Nanobody designs against a Wenzhouxiangella marina SCP2 domain-containing protein

The starting design was a 119-residue nanobody (VHH) that sat on a largely hydrophobic face of this target, mainly through CDR3. All structures and binding outcomes here were computed, not measured. Numbering runs sequentially along each chain, without an antibody scheme.

Target: MPSHFHPDKIRDINATVRYVITGQGVWNITVSGGRVIVDQSDRPADATITMSAEDFMGLQSGTLNPMTAFMAGRVAIQGDLDTVLRFQSVFGQ

Starting design: QVKLQESGGGLVQPGGSLRLSCASSVPVSSILEMGWYRQAPGKQRELVAGILIDGITNYADSVKGRFTISRDDAKNTVFLQMNSLTTEDTAVYYCNALRIFGFLLGNYWGQGTQVTVSS

In silico complex, binder last:
Amino acid sequence: MPSHFHPDKIRDINATVRYVITGQGVWNITVSGGRVIVDQSDRPADATITMSAEDFMGLQSGTLNPMTAFMAGRVAIQGDLDTVLRFQSVFGQ
Amino acid sequence: QVKLQESGGGLVQPGGSLRLSCASSVPVSSILEMGWYRQAPGKQRELVAGILIDGITNYADSVKGRFTISRDDAKNTVFLQMNSLTTEDTAVYYCNALRIFGFLLGNYWGQGTQVTVSS
């Protein structure tokens, strides 16, 4: 998949995805009005992705395989899955 | 995995200038937010400047008007131009990147570059 951000893909997105790394922190990524906002406040999101600090560190270091973690249920996704997939398309890879 | 390499630190006199570089192993145009943090001896690491994927910048109050963050997509590099330096700017400066990879958010740090402002 392409690994580059494509600004044209965010013009019609209005959503927040919250990333929770238990014991480490929270990041809210908001796309609205063609802009991206990152903050760490406690506020509502359209979807929340949660994992433990241990699993986050393993994924970051490469000692935990992402497919293995997902298949084992170690990454939880709550809320609007379509929003998560749209964020993957816009920002991921 | 994003790898970040800082360069451009050194010794400079008060009032002088330095330009820091942070080279990225992935296209900087794909990184959600890149930034510079600094840590002086005995102090906590603090945000200096950030640049979002859409190009919007932000700065700590202590550096506004003196420091400028910029991004060069062709060079895969983020820069911090530091002007009118004072001894209070002495610190190790760290490059930071937030990247969405799949459904994960990655928070990556470089090893740092020393900036020393001294007579």

In the binder's CDR3, Ile100 lay against target Phe91, Phe103 against target Phe70 and Val75, Leu104 against target Met51 and Leu59, and Leu105 against target Tyr19 and Trp27. CDR1 and CDR2 covered a neighbouring patch that included target Phe5, Ile29, Val36 and Val38.

1. The first candidate changed CDR3 Leu104, which touched target Met51 and Leu59, to Phe. The replacement was predicted to benefit binding, and it became the running best. The ring kept those contacts and reached target Pro66 and Val75, probably covering more of this nonpolar patch.

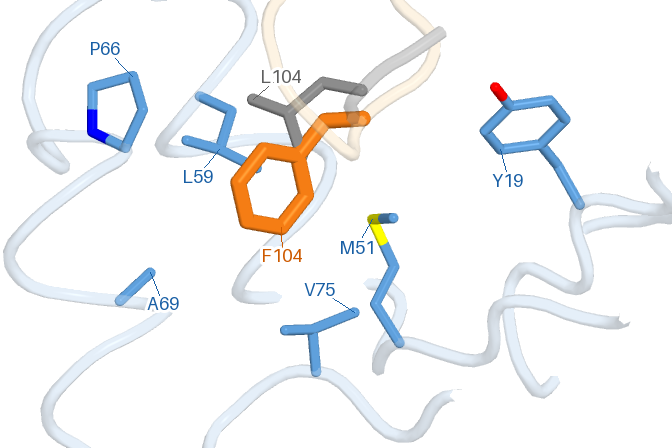
Leu104 to Phe near target Met51, Leu59, Pro66 and Val75, with the old side chain gray, the new one orange and target residues blue. Only one of the repeated predictions is pictured each time, with dashes for its possible hydrogen bonds; the discussion ignores those that don't recur across predictions.

2. CDR3 Phe101, resting on target Leu59 and Pro66, became Tyr. Predicted binding held about steady, and Phe stayed. Tyr kept target Pro66 but traded Leu59 for Gln93, suggesting a site that accepted a polar group without rewarding it.

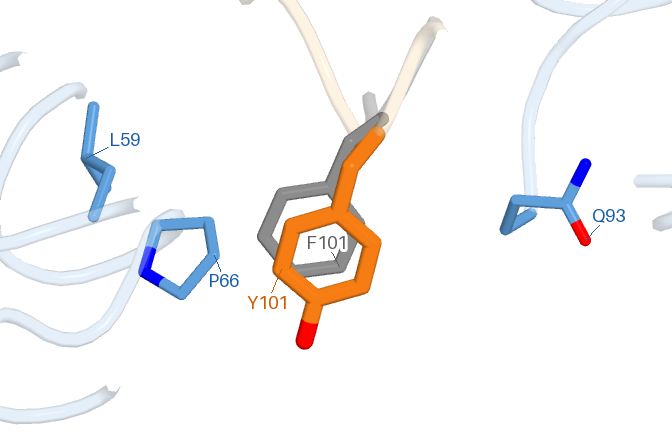
Phe101 to Tyr, with target Leu59, Pro66 and Gln93.

3. The binder was altered by Ser30 to Thr in CDR1, and Ile100 to Asn and Phe103 to Arg in CDR3. Ser30 had grazed target His4 and Phe91, Ile100 had touched target Phe91, and Phe103 had nestled among target Phe70, Ile77, Val84, Leu85 and Gln88. The modelled grip loosened greatly, and the candidate was dropped. No reliable pose emerged. Polar groups on hydrophobic surface were a plausible cause, though no replacement could be singled out.

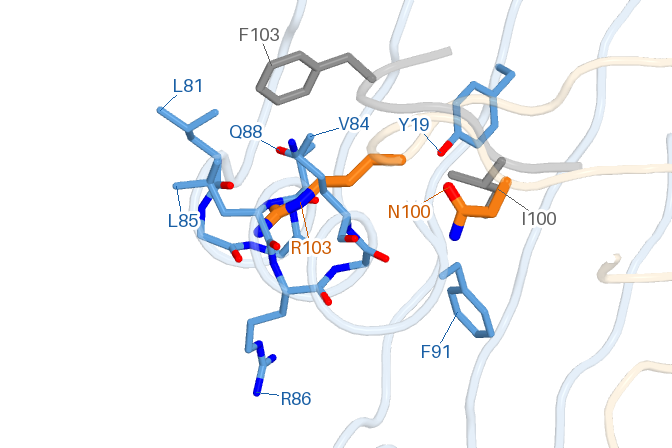
Phe103 to Arg and Ile100 to Asn, laid onto the earlier pose, with target Val84, Leu85, Gln88 and Phe91.

4. CDR2 Leu52, against target Val38, became Tyr. This sequence was predicted to bind about as tightly as the running best and was not kept. Tyr spread along the target strand from Val36 to Val38 and hydrogen-bonded to the Val38 backbone. These added contacts did not explain the flat result.

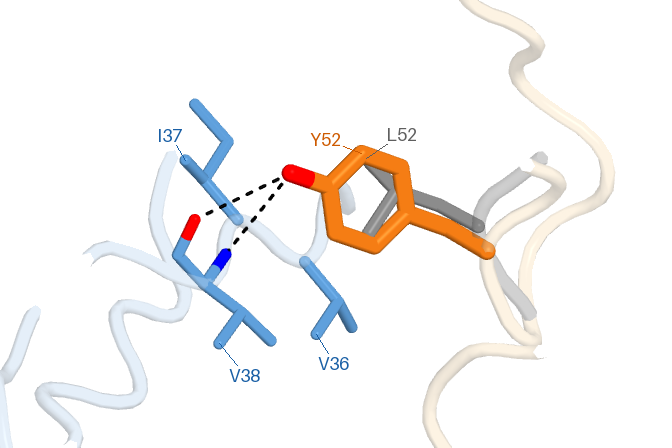
Leu52 to Tyr, with target Val36, Ile37 and Val38.

5. CDR3 Leu105, which lay against target Tyr19 and Trp27, became Lys. The replacement was predicted to be highly detrimental to binding and was discarded. The complex could not be placed with confidence, probably because a charge was costly to bury against these aromatic rings.

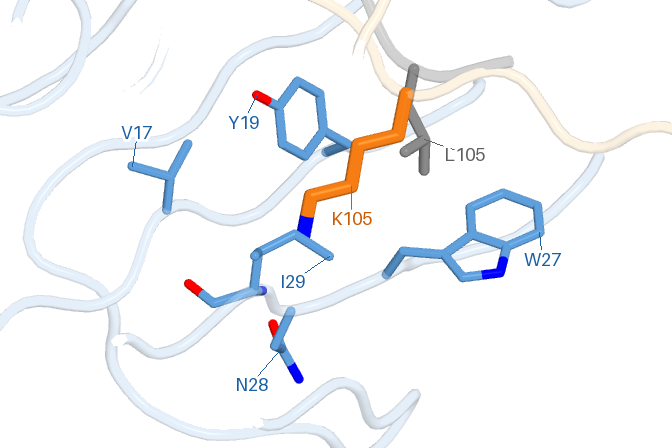
Leu105 to Lys, laid onto the earlier pose, with target Tyr19, Trp27 and Ile29.

6. CDR2 Ile56, touching target Arg35, became Thr. Computed binding stayed roughly level, and Ile remained. Thr made no consistent target contact, so the original packing had apparently contributed little.

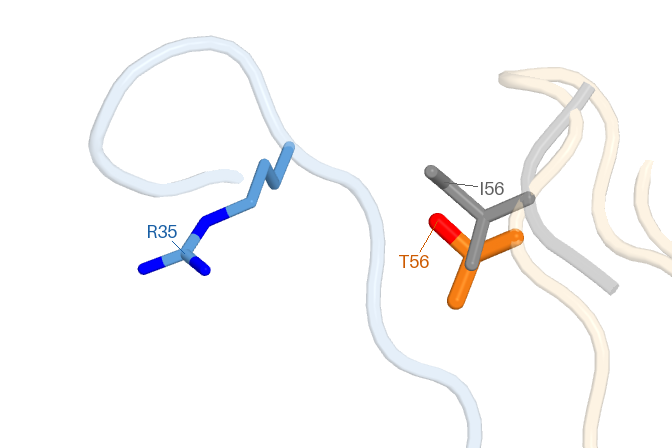
Ile56 to Thr, with target Arg35.

7. This candidate combined Ile53 to Glu in CDR2 with Gly106 to Ser in CDR3. Ile53 had sat against target Phe5, Val36 and Phe91, while Gly106 had brushed target Phe56 and Gln60. The predicted grip weakened sharply, and neither was kept. The pose became uncertain. A carboxylate in a nonpolar cluster may have been responsible, as may crowding where glycine had been.

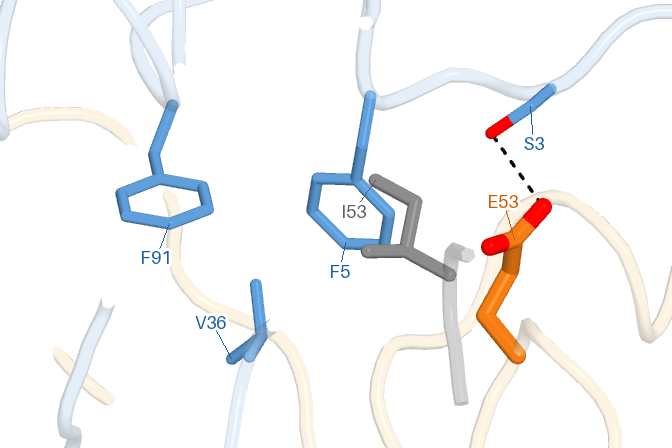
Ile53 to Glu, with target Phe5, Val36 and Phe91.

8. CDR3 Phe103, among target Phe70, Ile77, Val84, Leu85 and Gln88, became Val. The sequence was expected to bind with much the same tightness, and Phe was retained. Val reached only target Val84, and binder Asp54 lost its hydrogen bond to the target Val36 backbone. Despite its broad contacts, the ring seemed dispensable when a smaller nonpolar group took its place.

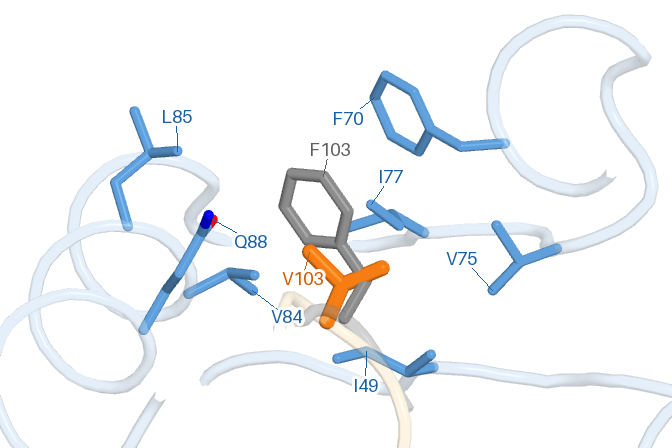
Phe103 to Val, with target Phe70, Ile77, Val84, Leu85 and Gln88.

9. CDR1 Ser30, lightly touching target His4 and Phe91, became Arg, and CDR2 Ile56, on target Arg35, became Tyr. The pair was predicted to help binding and became the running best. Arg30 hydrogen-bonded to target Ser3 and leaned on target Gln93, while Tyr56 remained against target Arg35. A long polar side chain plausibly suited this rim, although the replacements were not tested separately.

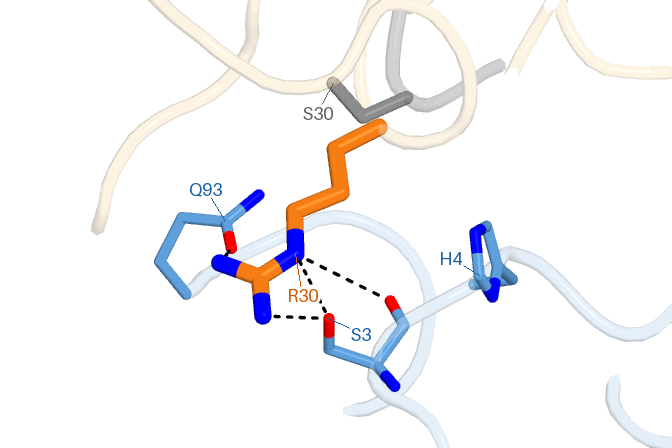
Ser30 to Arg, with target Ser3, His4 and Gln93.

10. Leu52 and Tyr56 in CDR2 each became Thr, and CDR3 Phe104 returned to Leu. They had touched, respectively, target Val38, target Arg35, and target Met51, Leu59, Ala69, Phe70 and Val75. Predicted binding improved, and all were carried forward. Thr52 hydrogen-bonded to the target Val36 backbone and Thr56 to target Arg35, although binder Asp54 lost its salt bridge to that arginine. Leu104 kept target Met51 and Leu59, and the backbone of binder Phe103 gained a hydrogen bond to target Tyr19. Since Phe104 had earlier outperformed Leu and Thr56 alone had been neutral, the gain may have come from Thr52 or from the combination.

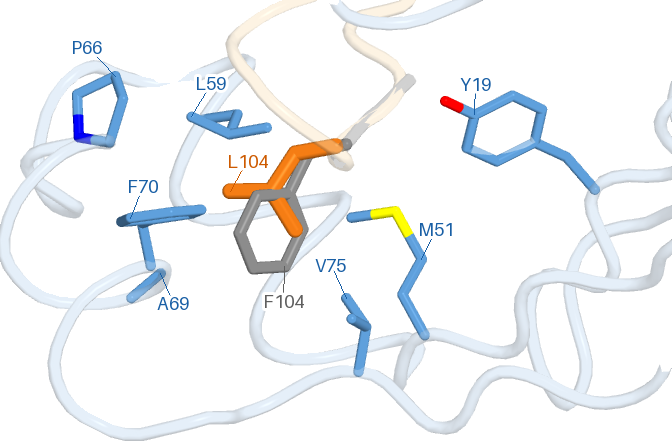
Phe104 to Leu, with target Met51, Leu59, Ala69, Phe70 and Val75.

11. CDR3 was altered by Phe101 to Ile and Gly102 to Ala. Phe101 had rested on target Leu59 and Pro66, and Gly102 had skimmed target Gln88, Gly92 and Gln93. The modelled grip tightened, giving a new running best. Ile101 preserved the ring's contacts, Ala102 met target Pro66 and Met67, and binder Ile100 reached target Ile29. The added methyl may have filled a gap or steadied the loop, but its effect was not isolated.

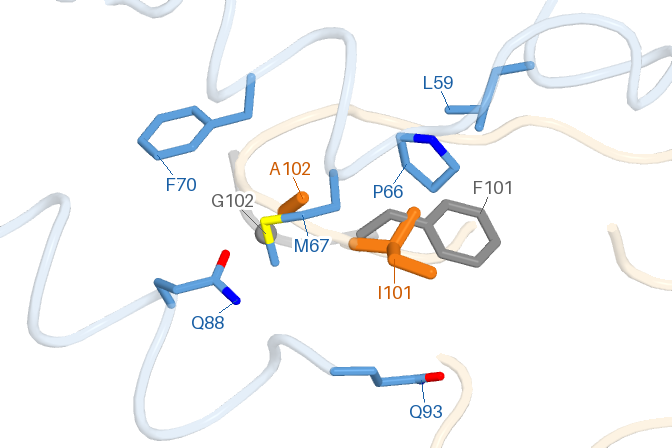
Gly102 to Ala and Phe101 to Ile, with target Leu59, Pro66, Met67 and Gln88.

12. In CDR3, Leu104, now against target Met51, Leu59, Phe70 and Val75, and Gly106, just touching target Leu59, each became Asp. This sequence was predicted to bind far more loosely and was set aside. Asp104 touched only target Phe56 and Leu59, Asp106 met target Gln60, and binder Ile100 lost its backbone hydrogen bond with target Gln93. Nearby negative charges on a hydrophobic face probably unsettled the loop.

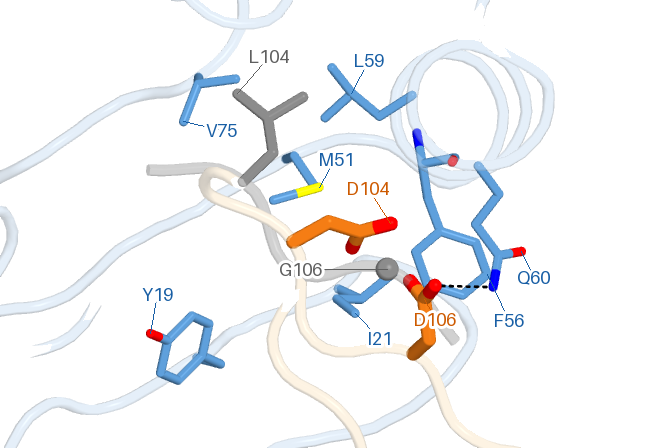
Leu104 to Asp and Gly106 to Asp, with target Met51, Phe56, Leu59 and Gln60.

13. CDR2 Asp54 became Asn, and CDR3 Leu105 became Ile. Asp54 had touched target Phe5, Arg35 and Val36, hydrogen-bonding to the Val36 backbone, and Leu105 had touched target Tyr19, Trp27 and Phe56. The pair was predicted to harm binding and was not adopted. Asn54 added a hydrogen bond to the target Gly34 backbone, but Ile105 missed target Phe56, and binder Phe103 lost its bond to target Tyr19. Either the altered branching or the lost charge beside target Arg35 could have mattered.

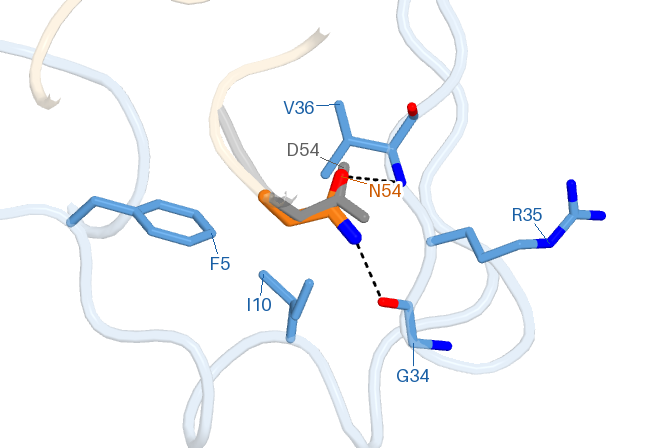
Asp54 to Asn, with target Phe5, Gly34, Arg35 and Val36.

14. CDR3 Ile100 became Lys. It had lain against target Ile29, Phe91 and Gly92, with a backbone hydrogen bond to target Gln93. Computed binding deteriorated severely, and Ile stayed. As with the earlier candidate containing Asn100, no dependable pose was found, suggesting that this site needed a hydrophobic side chain.

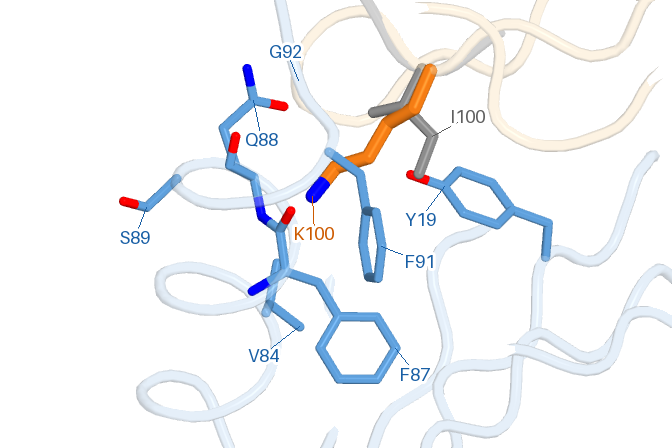
Ile100 to Lys, laid onto the earlier pose, with target Tyr19, Phe87, Phe91 and Gly92.

15. The binder was altered by Ile101 to Glu, at the CDR3 position touching target Leu59 and Pro66. Its predicted grip was about unchanged, and Ile was kept. Like Tyr before it, Glu touched target Pro66 and Gln93, so this position was probably exposed enough to tolerate a charge.

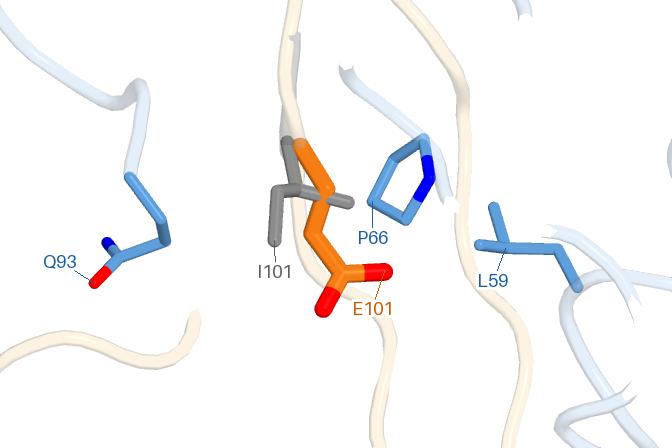
Ile101 to Glu, with target Leu59, Pro66 and Gln93.

16. CDR1 Ile31, in faint contact with target Gln93, became Glu. The sequence was predicted to bind much more weakly and was rejected. Glu31 made the same faint contact, which did not explain the drop. Binder Arg30, Ile100 and Ala102 lost packing against target Ser3, Ile29 and Met67, respectively, so Ile31 may have supported the loops from within.

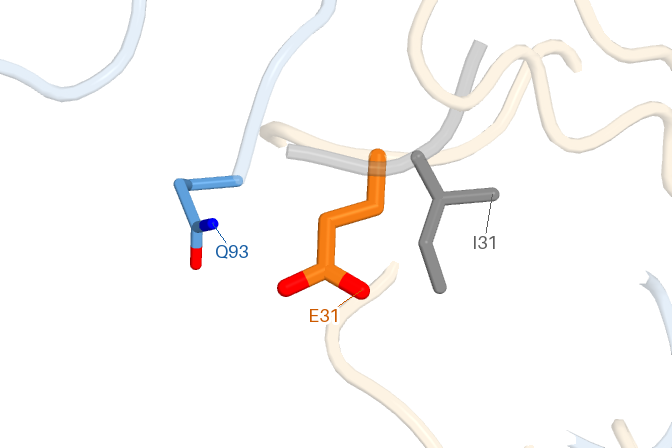
Ile31 to Glu, with target Gln93.

The best design was candidate 11, which differed from the start by Ser30 to Arg, Leu52 to Thr, Ile56 to Thr, Phe101 to Ile and Gly102 to Ala. It had a confidently modelled interface and far better predicted binding than the starting design.

Final design: QVKLQESGGGLVQPGGSLRLSCASSVPVSRILEMGWYRQAPGKQRELVAGITIDGTTNYADSVKGRFTISRDDAKNTVFLQMNSLTTEDTAVYYCNALRIIAFLLGNYWGQGTQVTVSS

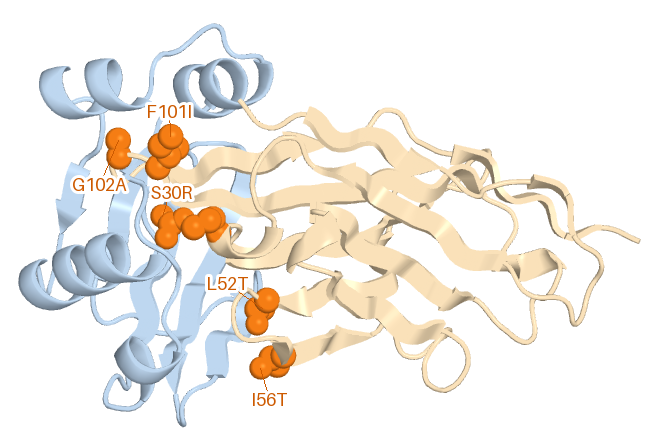
The whole final complex, with the target pale blue, the binder pale orange and side chains that differ from the start as orange spheres.

Overall, the predictions favored a hydrophobic CDR3: Ile100 against target Ile29 and Phe91, Leu or Phe at 104 against target Met51 and Leu59, and Leu105 against target Tyr19 and Trp27. Binder position 103 accepted Phe or Val, while 101 tolerated even a charge. Combined replacements also supported Ala102 near target Pro66 and Met67, Arg30 at the polar rim, and Thr52 hydrogen-bonding to the target Val36 backbone.

The predictions argued against Lys at binder positions 100 and 105 and against Glu at 31, despite that position's minimal target contact. Less certainly, because these came in combinations, they disfavored charges at 53, 103 and 104, side chains in place of Gly106, and Asn54 paired with Ile105.